Student: Which surface of the target does this nanobody cover?

Tutor: A helical patch toward the C-terminal end of a MarR family transcriptional regulator from Actinomycetes. Every structure and outcome here is computed, and none comes from an assay.

Student: The target sequence is: MESPHASRHPHDPVPPHDPSRSHDPSRSHDPGRSHDPGRSHDPGRSHDPGRSHEETPASWEGLPSWLLAQTAHHAGRLVAEGFSSVGGRGYHYRLLAALEQYGPASQAALGRRSGIHVSDMVATINELAERELVERAPDPSDRRRNIISPTTAGKRQLRRLEEQLAERQDELLAPLSAEEREQLTGLLSKLLDHHNRLAGARGEPRR

The starting nanobody, numbered sequentially along its chain, is: QVQLQESGGGLVQAGGSLRLSCAASGNTESIKPMGWYRQAPGKEREFVAAIYFPISTNYADSVKGRFTISRDNAKNTVYLQMNSLKPEDTAVYYCASNFRTYWGQGTQVTVSS

In CDR2, binder Tyr52 hydrogen-bonds to target Glu182. If Y52R were adopted, would the predictions make it worth keeping?

Tutor: Not especially; predicted binding barely changes, so the starting design stays the running best. Arg52 forms a salt bridge with Glu182 and rests against target Thr185. However, the pose shifts and binder Tyr37 loses its hydrogen bond to Glu182, so gains and losses may cancel.

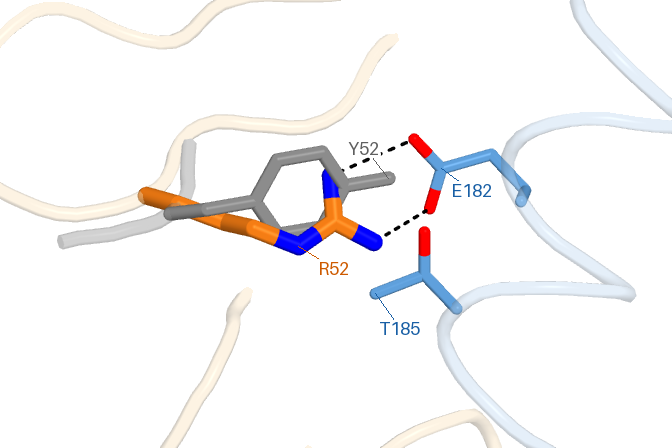
Y52R beside target Glu182 and Thr185, with the old side chain gray, the new one orange and target residues blue. The close-ups each come from a single predicted structure, whose polar contacts are dashed; the text follows the consensus of the predictions, so the two can differ.

Student: Binder Lys32 in CDR1 has no steady contact, while Phe99 in CDR3 lies against target Glu182, Thr185, Gly186 and Ser189. Does K32R with F99H weaken or strengthen the modelled grip?

Tutor: It strengthens it, and the pair becomes the running best. In a shifted pose, His99 sits against Gly186 and Ser189 and hydrogen-bonds to the latter, while Arg32 finds no steady partner. A polar ring may suit this spot, but neither mutation can take the credit alone.

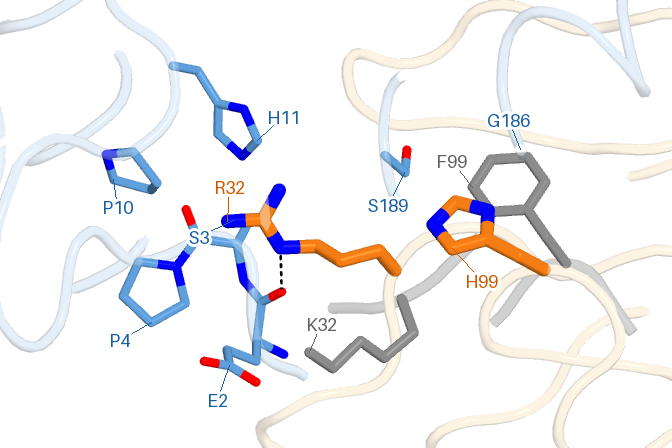
F99H and K32R, with target residues including Gly186 and Ser189.

Student: Binder Tyr52 now touches target Thr185 as well as bonding to Glu182. True or false: the Y52S variant is predicted to bind less tightly than the running best.

Tutor: True, far less tightly, and no reliable pose emerges. Serine keeps a hydroxyl but is probably too short to deliver it to Glu182.

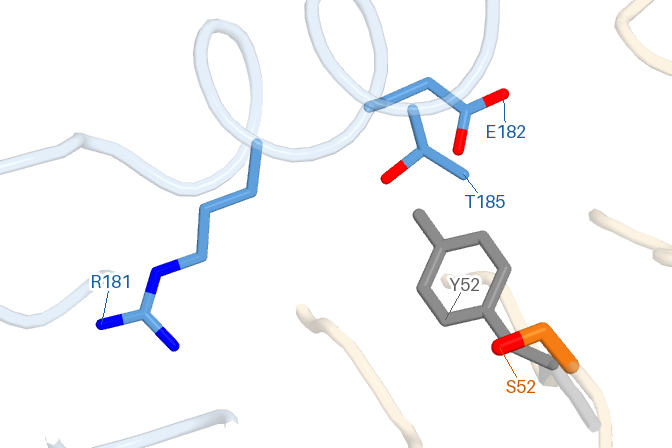
Y52S laid onto the earlier pose, with target Arg181, Glu182 and Thr185.

Student: Binder His99 contacts target Gly186 and Ser189. Would swapping the running best for the H99G variant improve predicted binding?

Tutor: No, it's a lateral change, so His99 stays. Gly99 only grazes Gly186, but the pose shifts and binder Tyr37 settles against target Glu182, perhaps compensating. The histidine side chain seems dispensable at this stage.

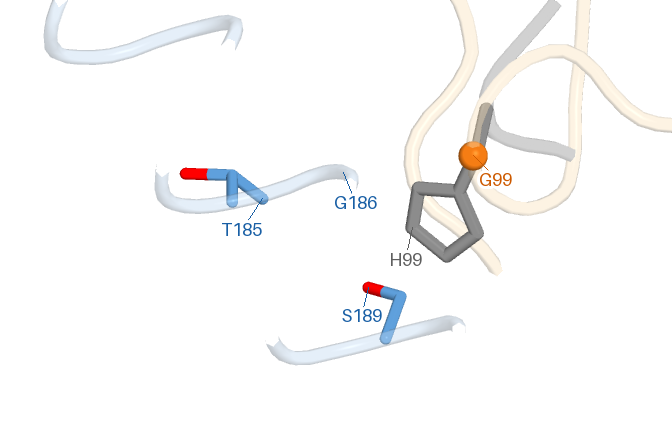
H99G beside target Thr185, Gly186 and Ser189.

Student: Binder Arg32 has no steady partner on the target. If we make R32Q, do we lose predicted affinity?

Tutor: Yes, it falls. The pose moves, and Gln32 has no steady partner either, so direct contacts don't explain the loss. Positive charge might help near this acidic patch.

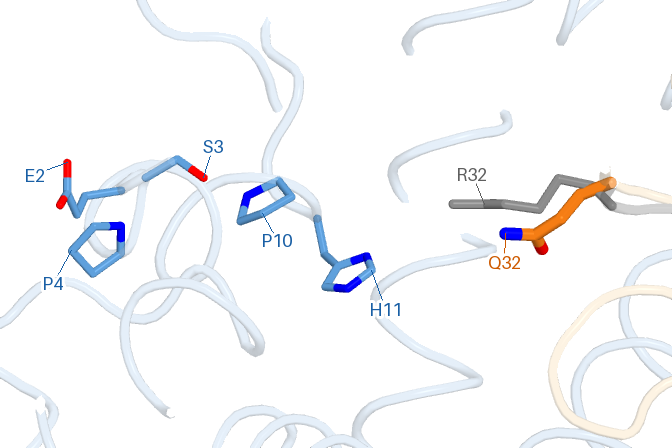
R32Q with target Glu2, Ser3, Pro4, Pro10 and His11.

Student: In CDR2, binder Ser56 rests on target Ala166. Should I expect S56I to leave binding intact, or change it?

Tutor: Expect a change for the better, giving a new running best. Ile56 spans target Leu165, Ala166 and Gln169, although binder Pro54 loses touch with Leu165. A branched hydrophobic side chain probably covers this stretch of helix more fully than serine.

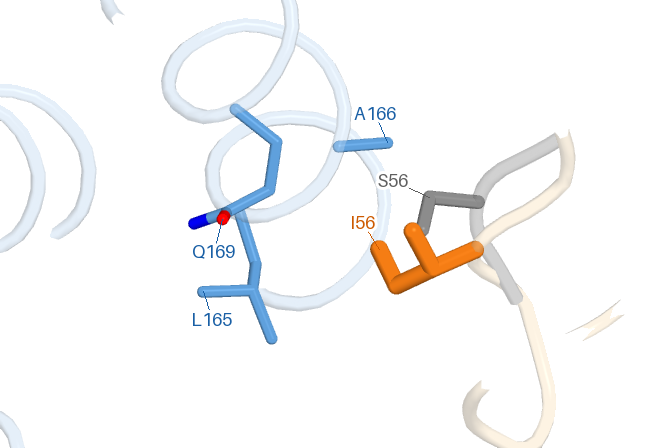
S56I beside target Leu165, Ala166 and Gln169.

Student: Binder Tyr52 engages target Glu182 and Thr185, and its neighbour Phe53 lies against target Tyr93 and Leu165. Would Y52D with F53D be worth adopting?

Tutor: No, predicted binding declines sharply, with no dependable pose. Two aromatic rings give way to short acids, one probably repelled by Glu182 and the other ill suited to hydrophobic neighbours. Their shares of the loss can't be separated.

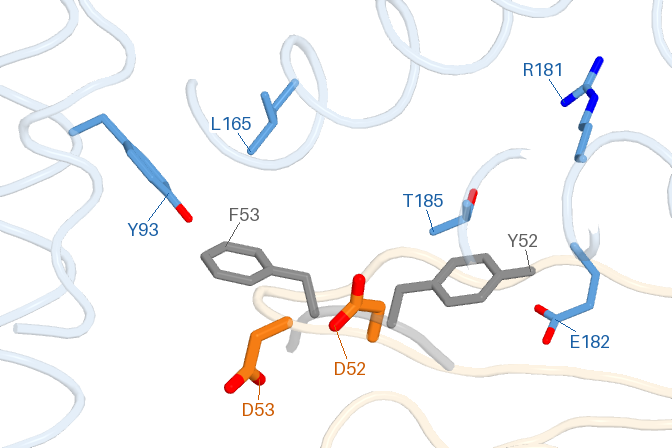
Y52D and F53D laid onto the earlier pose, with target Tyr93, Leu165, Glu182 and Thr185.

Student: Binder Ala50 in CDR2 just brushes target Glu182, the hydrogen-bond partner of Tyr52. Does A50N with Y52D weaken or strengthen the computed grip?

Tutor: It weakens it greatly, again leaving no trustworthy pose. Asp52 is common to both rounds, which makes an acid beside Glu182 the suspect, though Asn50 may contribute.

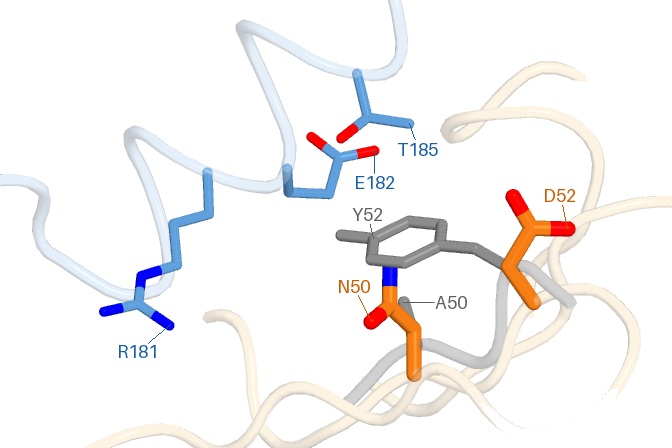
Y52D and A50N with target Arg181, Glu182 and Thr185.

Student: Binder Ile31 in CDR1 makes only glancing contact with target Gln101. True or false: I31V is predicted to bind less tightly than the running best.

Tutor: False; modelled binding is roughly equal, and Ile31 stays. Val31 has no steady contact, so trimming one carbon apparently gives up little.

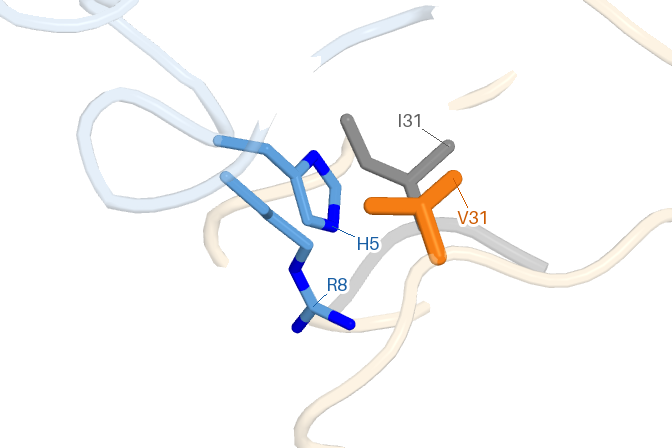
I31V with target His5 and Arg8.

Student: Binder Tyr52 still bonds to target Glu182 and leans on both it and Thr185. Would swapping to Y52N improve predicted binding?

Tutor: No, it's a setback. Asn52 only skims Thr185. Binder His99, which by now also hydrogen-bonds to Glu182, loses that bond while gaining contact with target Ser189. Asparagine can donate hydrogen bonds, but seemingly lacks the reach.

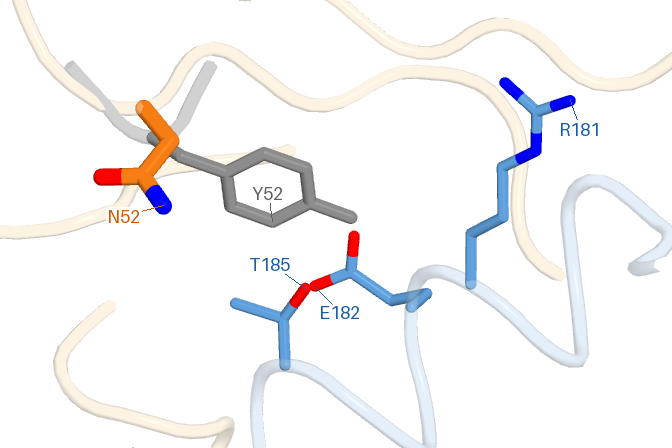
Y52N beside target Arg181, Glu182 and Thr185.

Student: With Ile56 in place and those same Tyr52 contacts, do we lose predicted affinity if we make Y52S?

Tutor: Yes, it falls, though by less than before. Ser52 makes no steady contact, the pose shifts, and His99 again lets go of target Glu182. This suggests the tyrosine also helps hold CDR3 in position against the helix.

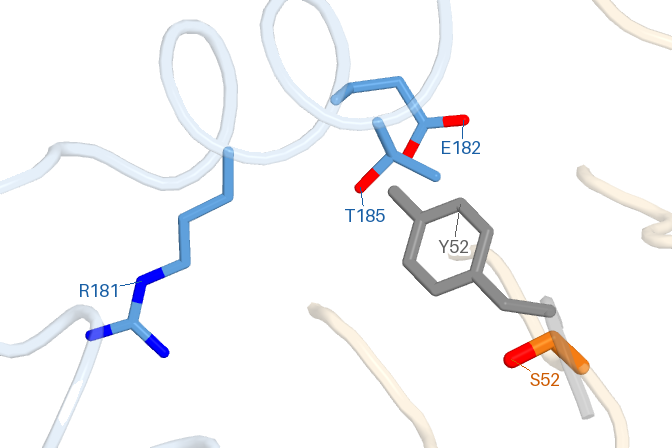
Y52S beside target Arg181, Glu182 and Thr185.

Student: Binder Pro33 in CDR1 has no steady contact with the target. Should I expect P33S to leave binding intact, or change it?

Tutor: Expect an improvement, and this becomes the running best. Ser33 has no steady contact either, but binder Arg32 gains a salt bridge with target Asp193. His99 loses its bond to target Ser189 and nestles against Glu182. Removing proline's backbone constraint may let the loop bring Arg32 within reach.

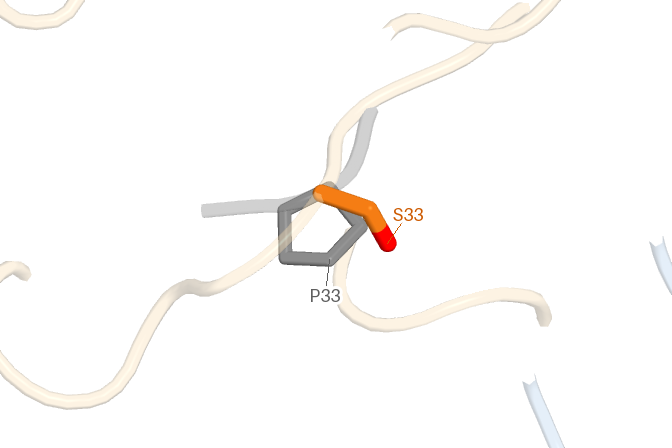
P33S, with no target residue close enough to be drawn.

Student: Binder Tyr52 and His99 both hydrogen-bond to target Glu182 and touch Thr185, and His99 also covers Gly186. Would Y52Q with H99P be worth adopting?

Tutor: No, predicted binding declines. Gln52 still touches Thr185, and Pro99 lies against Glu182, Thr185 and Gly186, but both hydrogen bonds are gone. Surface contact alone seems a poor substitute, though neither mutation is isolated here.

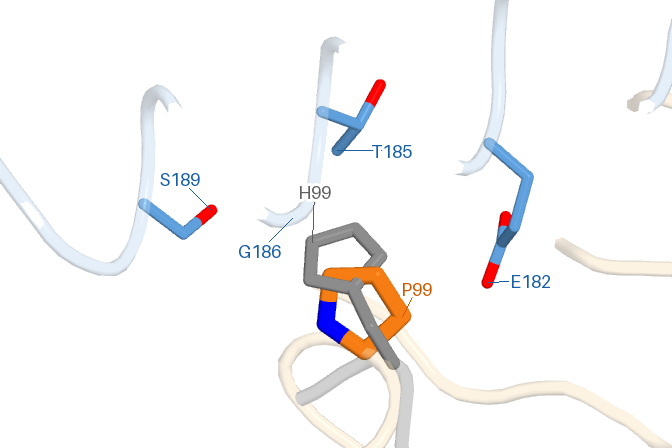
H99P beside target Glu182, Thr185, Gly186 and Ser189.

Student: Binder Tyr59 in CDR2 grazes target Ala178. Does Y59R weaken or strengthen the modelled grip?

Tutor: Neither; it is essentially unchanged, so Tyr59 stays. Arg59 grazes Ala178 too, and the position is probably too peripheral for the added charge to matter.

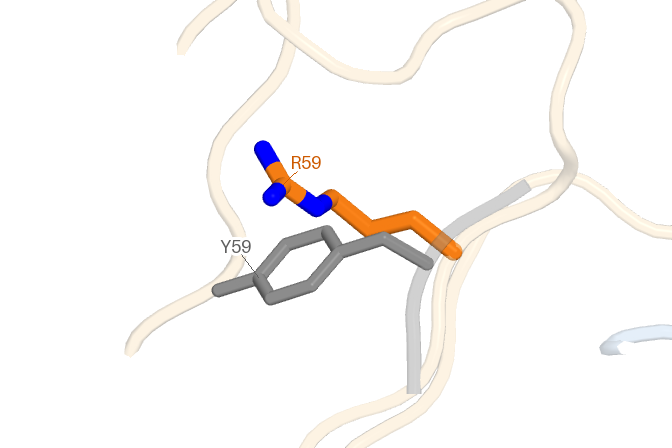
Y59R, with no target residue close enough to be drawn.

Student: Binder Ile56 now sits on target Ala166 and Gln169. True or false: I56G is predicted to bind less tightly than the running best.

Tutor: True, and by a wide margin. Gly56 has no steady contact, and binder Ile55 moving against Ala166 doesn't make up for it. The hydrophobic cover is lost, and glycine may also loosen the loop.

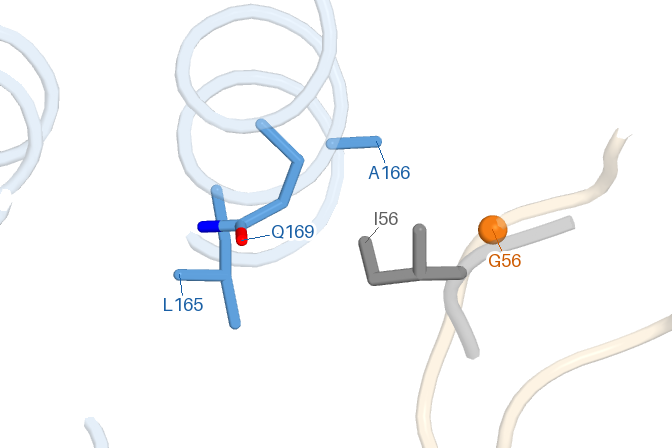
I56G beside target Leu165, Ala166 and Gln169.

Student: Starting from those same Ile56 contacts, would swapping to I56V improve predicted binding?

Tutor: No, it's a sideways move, and Ile56 stays. Val56 keeps both target Ala166 and Gln169, suggesting that a smaller branched hydrophobic side chain is enough.

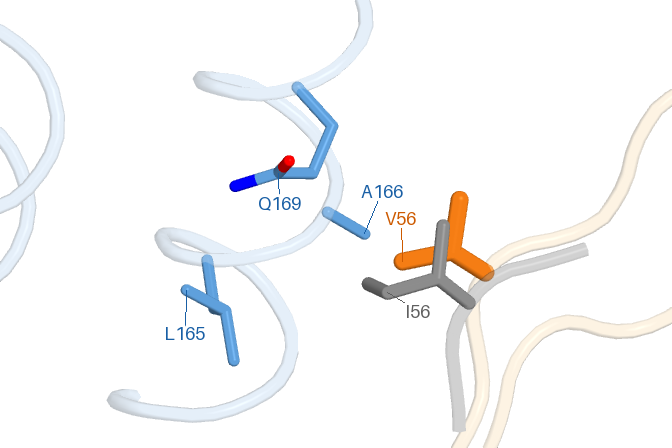
I56V beside target Leu165, Ala166 and Gln169.

Student: Binder Ala50 brushes target Glu182, while Tyr52 bonds to it and touches Thr185. If we make A50S with Y52F, do we lose predicted affinity?

Tutor: Yes, it falls steeply. The pose shifts and Phe52 has no steady contact, even though binder Ser50 and Asn58 both gain hydrogen bonds to Glu182. Losing the tyrosine hydroxyl is a plausible cause, but Ser50 could share the blame.

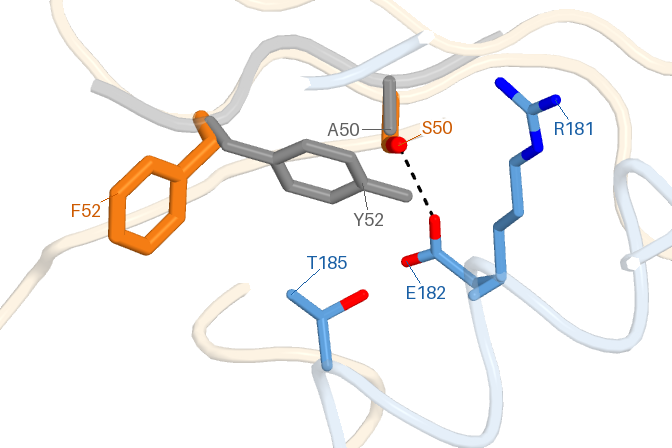
Y52F and A50S with target Arg181, Glu182 and Thr185.

Student: Which design comes out best overall?

Tutor: The one carrying K32R, P33S, S56I and F99H. It is predicted to bind far better than the starting design, with moderate confidence in the modelled interface.

Its sequence is: QVQLQESGGGLVQAGGSLRLSCAASGNTESIRSMGWYRQAPGKEREFVAAIYFPIITNYADSVKGRFTISRDNAKNTVYLQMNSLKPEDTAVYYCASNHRTYWGQGTQVTVSS

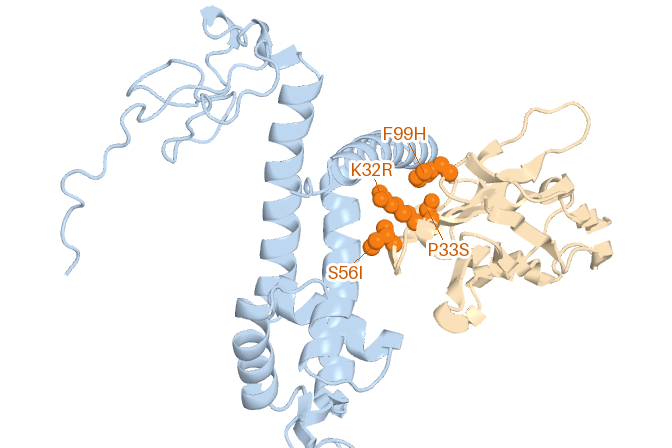
The final complex, with the target pale blue, the binder pale orange and side chains that differ from the start as orange spheres.

Student: What does this target want from a binder?

Tutor: The predictions favor hydrogen-bond donors around target Glu182, supplied here by binder Tyr37, Tyr52 and His99. Position 52 seems to need a long side chain with a donor at its tip: tyrosine serves, and arginine roughly matched it in the starting design. Position 99 looks more forgiving, since glycine was tolerated in an earlier design.

They also favor a branched hydrophobic residue, isoleucine or valine, at binder position 56 over target Ala166 and Gln169. Arg32 can reach target Asp193 when serine replaces proline at position 33. Binder Phe47 and Asn58 meet target Ala178, and Ile55 meets Glu162, though no round varies them.

The choices to avoid, by these predictions, are glycine at binder position 56, glutamine at 32, and serine or asparagine at 52. Aspartate, glutamine and phenylalanine at 52 also look unfavorable, although each appears only alongside another mutation.